Shaping a minibinder against an archaeal DUF504 protein

The chemical problem at this site was how to cover a mixed surface, where greasy side chains lay among hydroxyls, positive charges and backbone groups. Covering hydrocarbon releases water favorably, but covering a polar group is costly unless it finds a new partner. The target was an archaeal DUF504 domain-containing protein, and the binder had 75 residues.

Target sequence: MRKNPLQEIINRIIWEKGDARIKYIDRKGEERIRSMDPGEIEKAGSSFIILRDGTMIPYHRLVLVEYRGKILYRRRDWERKWTGKNTS

Starting binder: QHLSYREQKENEVRAARRDMRQIIRQIKRAKRQAHSQQGRRELRRLERLLRNYLKAYREMGVDLPEDIREMLAAL

Predicted complex (target, then binder):
């Protein structure tokens, strides 16, 4: 099975409890970018990030993962939509 | 090393299908044990989990696999 580097990144953030900024596409068909607080994450599953409220976010919806001031993941096709927001 | 967007989605679809099959099998077992309060709580938990998986799977825009549809119909 091919490894999922995003699962590994999210697991690292959960384990280390460091400062992170995670942005994802909230809904299919609508280009809403939302932030996910690491404290909301119940589990980094094999197919989805599972939030404590039961919401499940597939990894392909992530657009930005920033950890301790470093960008560990970004999607170029969505970069303009989130880089214009100064929410560090 | 990063997977492409397409490869990542394919992996997620494959993993979700595998997980849903496992959850459905667990539901079948839990139904046989739902005589106690503990057994009924576990069944409700599994059914909620499956419902969340199905919702998230549909939101990925991929048709529900035939094996999953058949397993659901057999519940």
């Amino acid at each position: 099975m091919r490894k999922n580097p995003l699962q590994e990144i999210i697991n690292r953030i959960i384990w280390e409890k460091g400062d992170a900024r995670i942005k994802y596409i909230d809904r299919k068909g609508e280009e809403r970018i939302r932030s996910m607080d690491p404290g909301e994450i119940e589990k980094a599953g094999s197919s989805f990030i599972i939030l404590r409220d039961g919401t499940m976010i597939p990894y392909h919806r992530l657009v930005l993962v920033e950890y301790r001031g470093k960008i560990l993941y970004r999607r170029r096709d969505w970069e303009r939509k989130w880089t214009g927001k100064n929410t560090s | 090393q990063h997977l492409s967007y397409r490869e990542q989605k394919e992996n997620e679809v494959r993993a979700a299908r595998r997980d849903m099959r496992q959850i459905i099998r667990q539901i079948k077992r839990a139904k046989r044990q739902a005589h106690s309060q503990q057994g009924r709580r576990e069944l409700r938990r599994l059914e909620r989990l499956l419902r969340n998986y199905l919702k998230a799977y549909r939101e990925m825009g991929v048709d529900l696999p035939e094996d999953i549809r058949e397993m659901l119909a057999a519940l």

All structures and binding outcomes here came from computation, with no laboratory measurement. A script chose the substitutions, and each trial was built on, and compared with, the best design so far.

1. His2Phe changed a residue in the binder's opening loop that only grazed the target's Pro5, Leu72 and Tyr73. It was predicted to boost binding greatly and was carried forward. The phenylalanine settled against the target's Pro5, Leu6, Ile9 and Tyr73, a greasy patch that probably suited a nonpolar ring better than a polar imidazole.

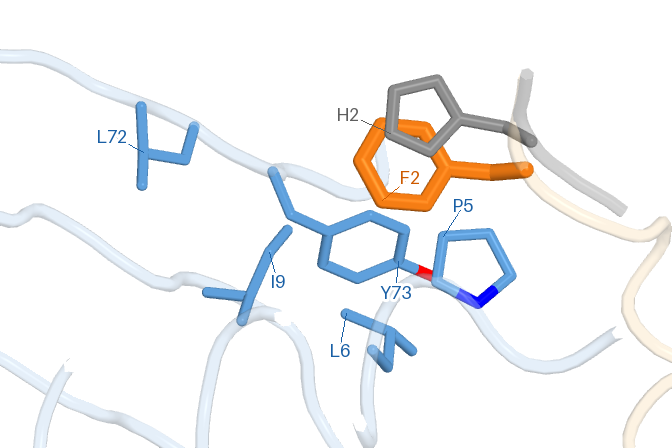
His2Phe beside target Pro5, Leu6, Ile9, Leu72 and Tyr73, with the old side chain gray, the new one orange and target residues blue. Throughout, dashed lines are the polar contacts of just the one model drawn; the description keeps to bonds found in a majority of the models.

2. Ala16Leu enlarged a side chain on the binder's first helix that rested on the target's Phe48. Predicted binding diminished sharply, and alanine stayed. Leucine still touched Phe48, but amid several shifts the binder's Ala15 lost the target's Ser46 and Ser47. The extra bulk may have propped the helix away from that loop.

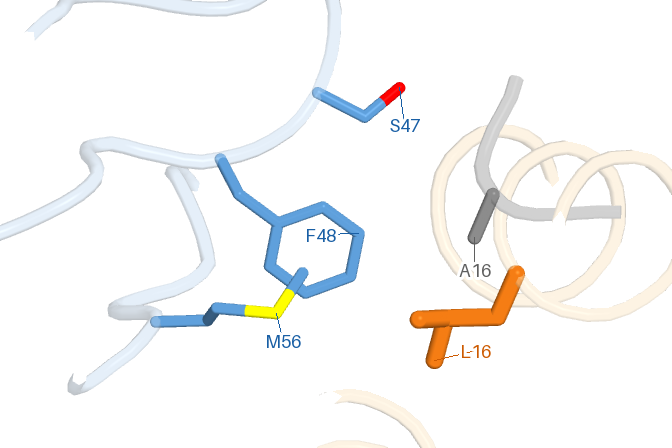
Ala16Leu with target Ser47, Phe48 and Met56.

3. Tyr5Phe removed the hydroxyl from a first-helix ring lying against the target's His60 and Arg75. Predicted binding was essentially unchanged, so tyrosine remained. Phenylalanine kept both contacts, suggesting that the hydroxyl contributed little.

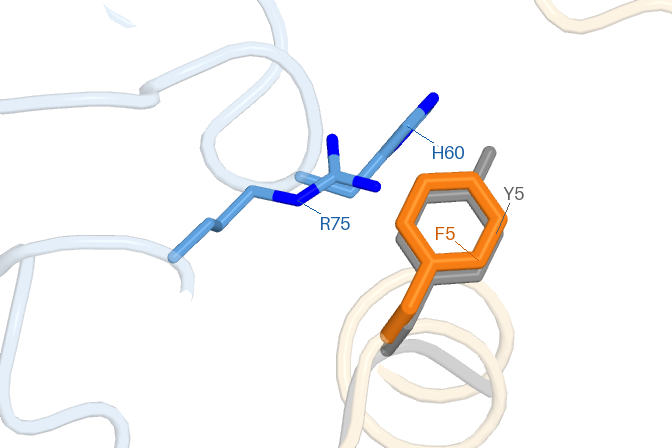
Tyr5Phe with target His60 and Arg75.

4. Lys55Tyr altered a position on the binder's second helix that had no lasting contact with the target. The prediction hardly moved, and lysine was retained. Tyrosine found no steady partner either, which probably explained the indifference.

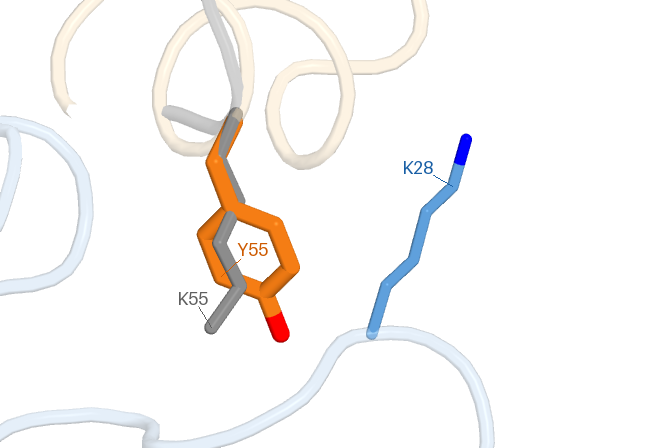
Lys55Tyr with target Lys28.

5. Lys55Glu, Ala56Lys and Tyr57Glu came together on the second helix. Lys55 had been free of the target, while Ala56 lay against its Phe48 and Tyr57 brushed the same ring. The set was predicted to diminish binding severely and was discarded. The binder could no longer be placed reliably. Crowding charges around an aromatic ring was a plausible cause, but no single substitution could be blamed.

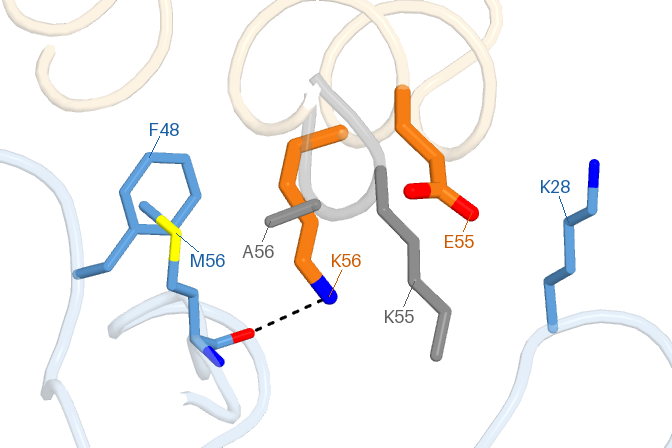
Ala56Lys and Lys55Glu with target Lys28, Phe48 and Met56.

6. Glu12Leu replaced a first-helix acid that touched the target's Ser47, Pro58, Tyr59 and His60, hydrogen-bonding to the backbone of Tyr59 and His60 and to the histidine side chain. A steep fall in binding was predicted, and glutamate stayed. No dependable model of the complex emerged. Leucine's side chain cannot accept hydrogen bonds, so it would presumably have left those polar groups covered but unpaired.

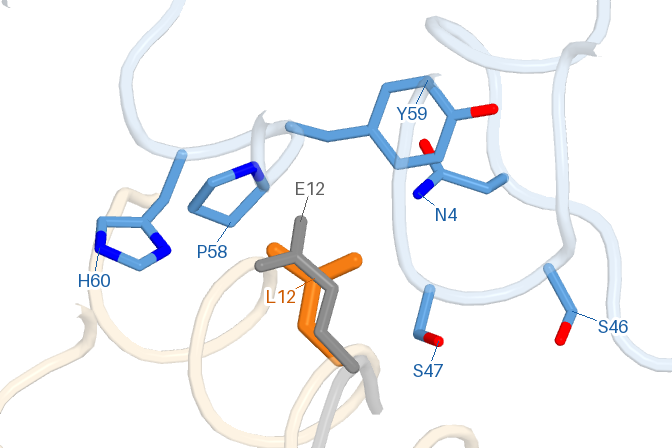
Glu12Leu with target Ser47, Pro58, Tyr59 and His60.

7. Tyr5Glu, Asn11Gln and Asp19Glu were combined along the first helix. Tyr5 had leaned on the target's His60 and Arg75, Asn11 had no steady partner, and Asp19 only skimmed Ser46 and Ser47 in this design. Together they were predicted to boost binding, and all three were kept. Glu5 still touched His60 and formed a salt bridge with Arg75, Gln11 brushed the target's Arg2 and Asn4, and Glu19 hydrogen-bonded to Ser47. Charge pairing and longer reach could both have helped, though their shares were unknown.

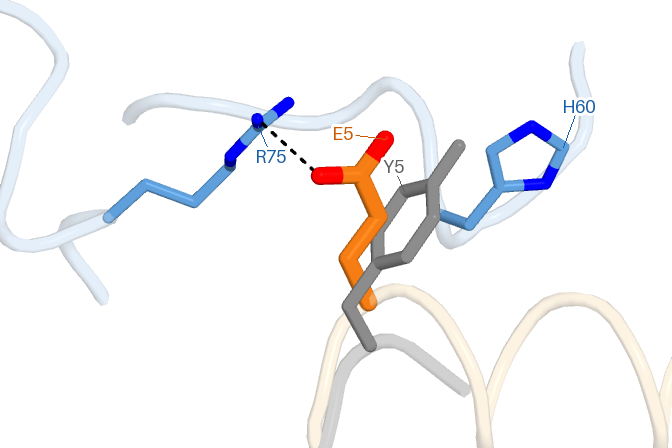
Tyr5Glu with target His60 and Arg75.

8. Glu5Trp, Lys9Thr and Glu12Ala changed binder residues that all touched the target's His60, with Glu5 also pairing with Arg75 and Glu12 bonding to the target backbone. This combination greatly diminished predicted binding and was dropped. The binder's placement became uncertain. Losing the acid at position 12 may have been enough, as the leucine trial suggested, but the other substitutions could have contributed.

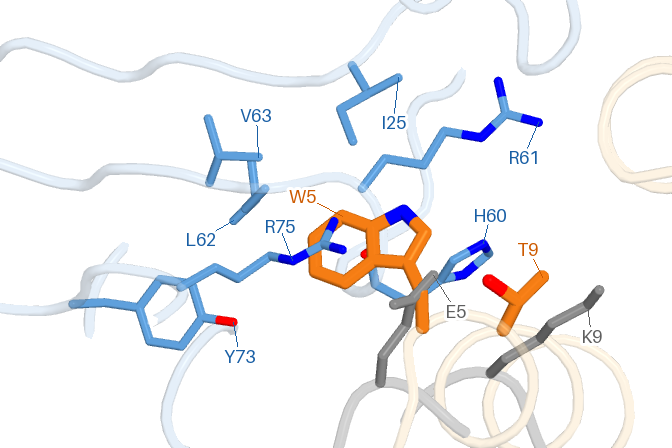
Glu5Trp and Lys9Thr, laid onto the earlier design's pose, with target His60, Arg61, Tyr73 and Arg75.

9. Glu19Val put a short, branched hydrocarbon where the binder had hydrogen-bonded to the target's Ser47. It was predicted to diminish binding, so glutamate remained. Valine merely grazed Ser46, suggesting that this serine loop was better served by a polar side chain able to reach it.

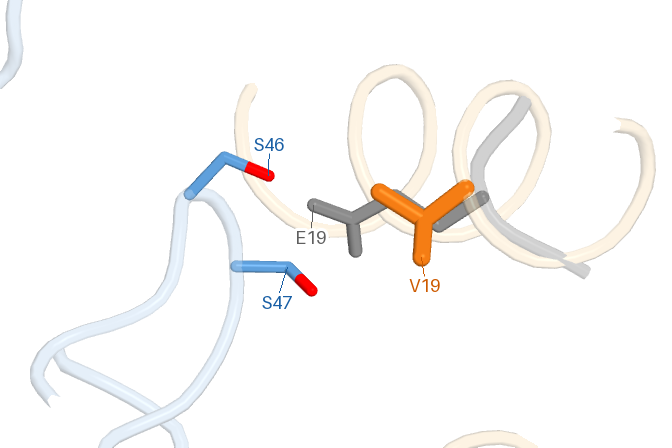
Glu19Val with target Ser46 and Ser47.

10. Glu5Ser, Gln8Val and Asn52Tyr spanned two binder helices. Glu5 had met the target's His60 and Arg75, Gln8 its Tyr59 and His60, and Asn52 its Gly54 and Met56. Predicted binding fell heavily, and none was adopted. With no trustworthy arrangement to inspect, a lost salt bridge, a shortened side chain and added bulk all remained possible causes.

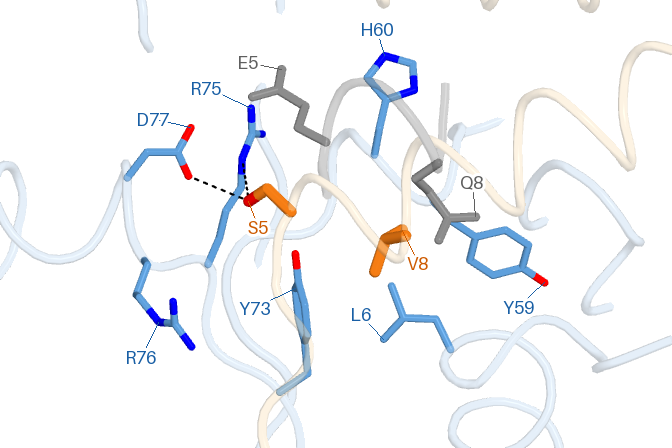
Gln8Val and Glu5Ser with target Leu6, Tyr59, His60 and Arg75.

11. Ala16Leu returned in the updated binder, where alanine still sat on the target's Phe48. Once more it was predicted to diminish binding greatly, and it was rejected. Leucine touched the ring, but the binder's Ala15 again lost Ser46 and Ser47, and its Tyr53 lost Phe48. A new salt bridge from binder Glu59 to target Arg61 did not compensate. Space here appeared to be tight.

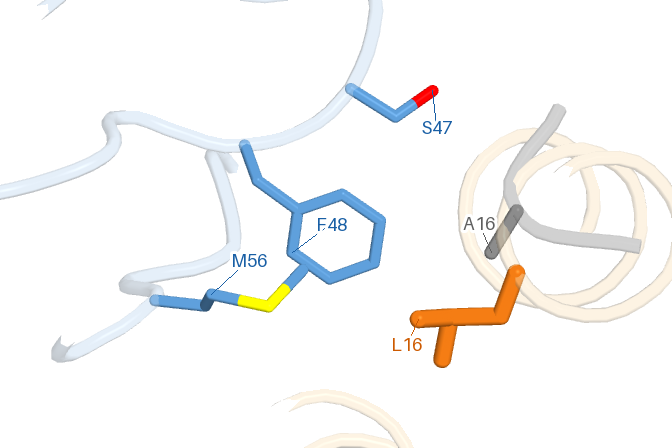
Ala16Leu in the updated binder, with target Ser47, Phe48 and Met56.

12. Phe2His restored the original residue where the binder's ring covered the target's Pro5, Leu6, Ile9 and Tyr73. The predicted loss of binding was large, so phenylalanine stayed. Histidine held only Tyr73, while the binder's Glu5 left His60 and lay near the target's like-charged Asp77. The reversal supported the value of covering the greasy patch.

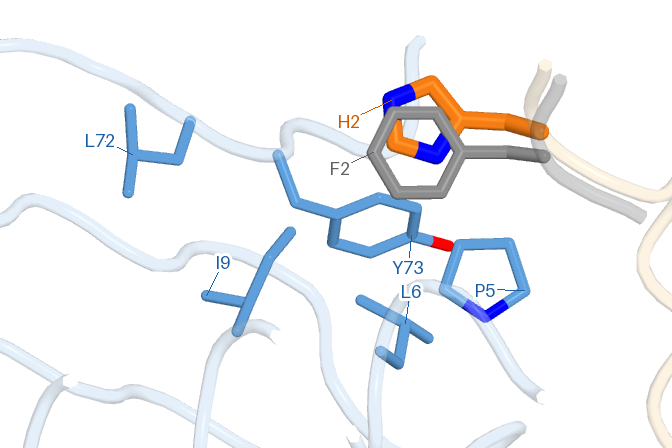
Phe2His with target Pro5, Leu6, Ile9, Leu72 and Tyr73.

13. Glu12Thr offered a short hydroxyl side chain in place of the acid bonded to the target's Tyr59 and His60. Binding was predicted to diminish sharply, and the substitution was set aside. Threonine touched only Ser47, the hydrogen bonds vanished, and the binder's Gln8 lost Tyr59. Polarity alone was apparently insufficient.

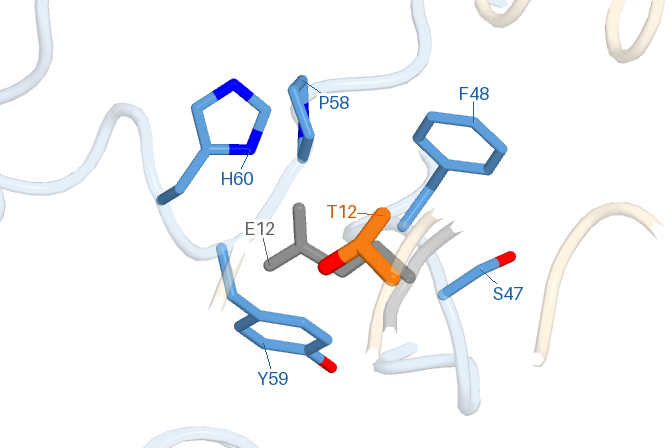
Glu12Thr with target Ser47, Pro58, Tyr59 and His60.

14. Arg18Leu removed a charge from a first-helix position with no regular target contact. Predicted binding stayed about level, and arginine was kept. Leucine also failed to engage the target, so its greasy surface probably had nothing to cover.

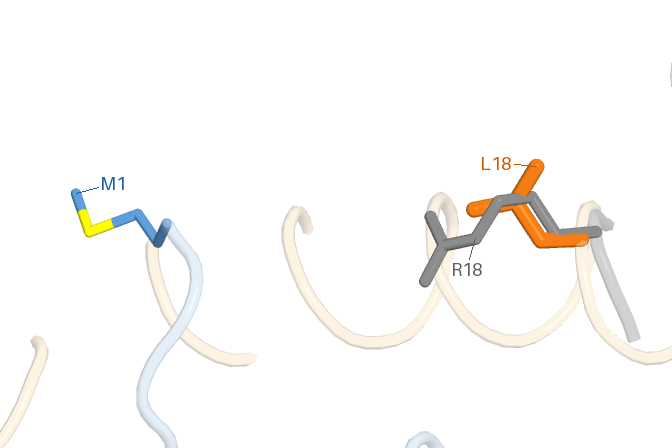
Arg18Leu with target Met1.

15. Arg18Tyr put an aromatic ring at the same unengaged binder position. It made no appreciable difference to predicted binding and was not retained. Tyrosine likewise made no lasting contact, consistent with a position outside the interface.

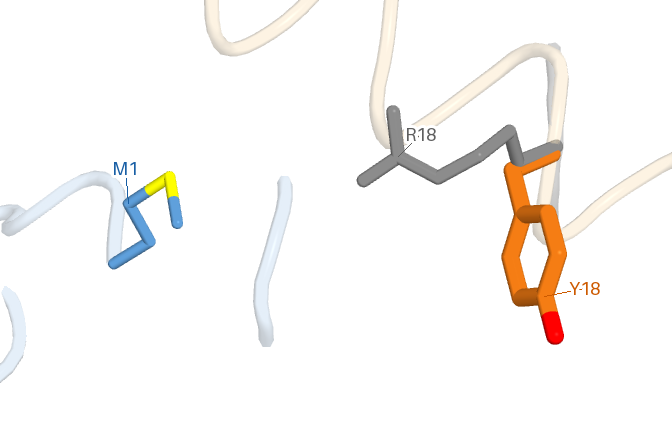
Arg18Tyr with target Met1.

16. Glu12Asp shortened by one carbon the acid that touched the target's Ser47, Pro58, Tyr59 and His60. It was predicted to boost binding and was adopted. Aspartate kept the hydrogen bonds to the Tyr59 and His60 backbone and the His60 side chain, while releasing Ser47. Elsewhere, binder Glu5 lost His60, Asn52 lost Met56, and Arg14 approached the target's like-charged Arg2. The contacts did not explain the gain, although a shorter side chain may give up less flexibility to make the same bonds.

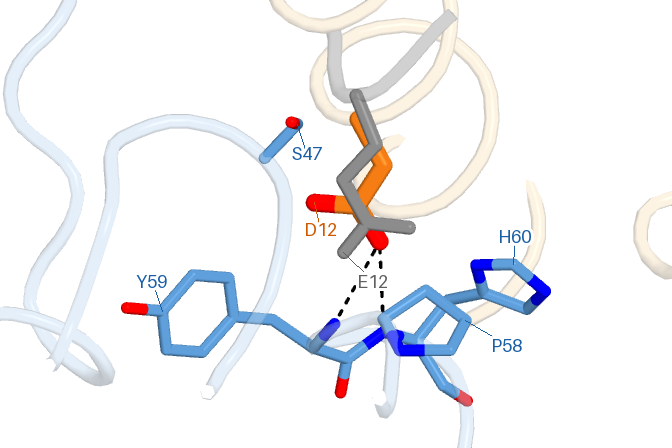
Glu12Asp with target Ser47, Pro58, Tyr59 and His60.

The best design overall carried His2Phe, Tyr5Glu, Asn11Gln, Glu12Asp and Asp19Glu. It was predicted to bind far better than the starting binder, with a confidently modelled interface.

Final binder: QFLSEREQKEQDVRAARREMRQIIRQIKRAKRQAHSQQGRRELRRLERLLRNYLKAYREMGVDLPEDIREMLAAL

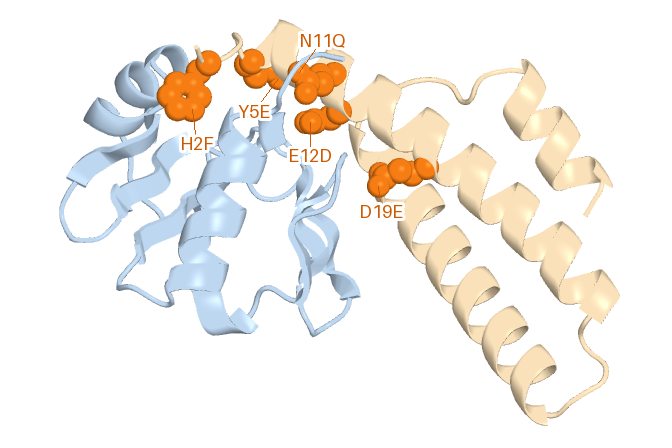
The whole final complex, with the target pale blue, the binder pale orange and side chains that differ from the start as orange spheres.

For this target, the predictions favored a nonpolar ring at binder position 2, covering the target's Pro5, Leu6, Ile9 and Tyr73, and a carboxylate at position 12, preferably aspartate, bonding to His60 and the adjoining backbone. They also favored small alanine at position 16 against the target's Phe48, a ring further covered by the binder's Tyr53, Ala56 and Met60. At position 19, they preferred glutamate, which reached the target's Ser47, to valine. Glutamate at position 5 was compatible with the target's Arg75, but its benefit was never isolated and its salt bridge was not evident in the final model. Positions 18 and 55 offered no predicted gain. The changes to avoid were histidine at 2, an uncharged side chain at 12, bulk at 16 and, less certainly, added charges around the target's Phe48.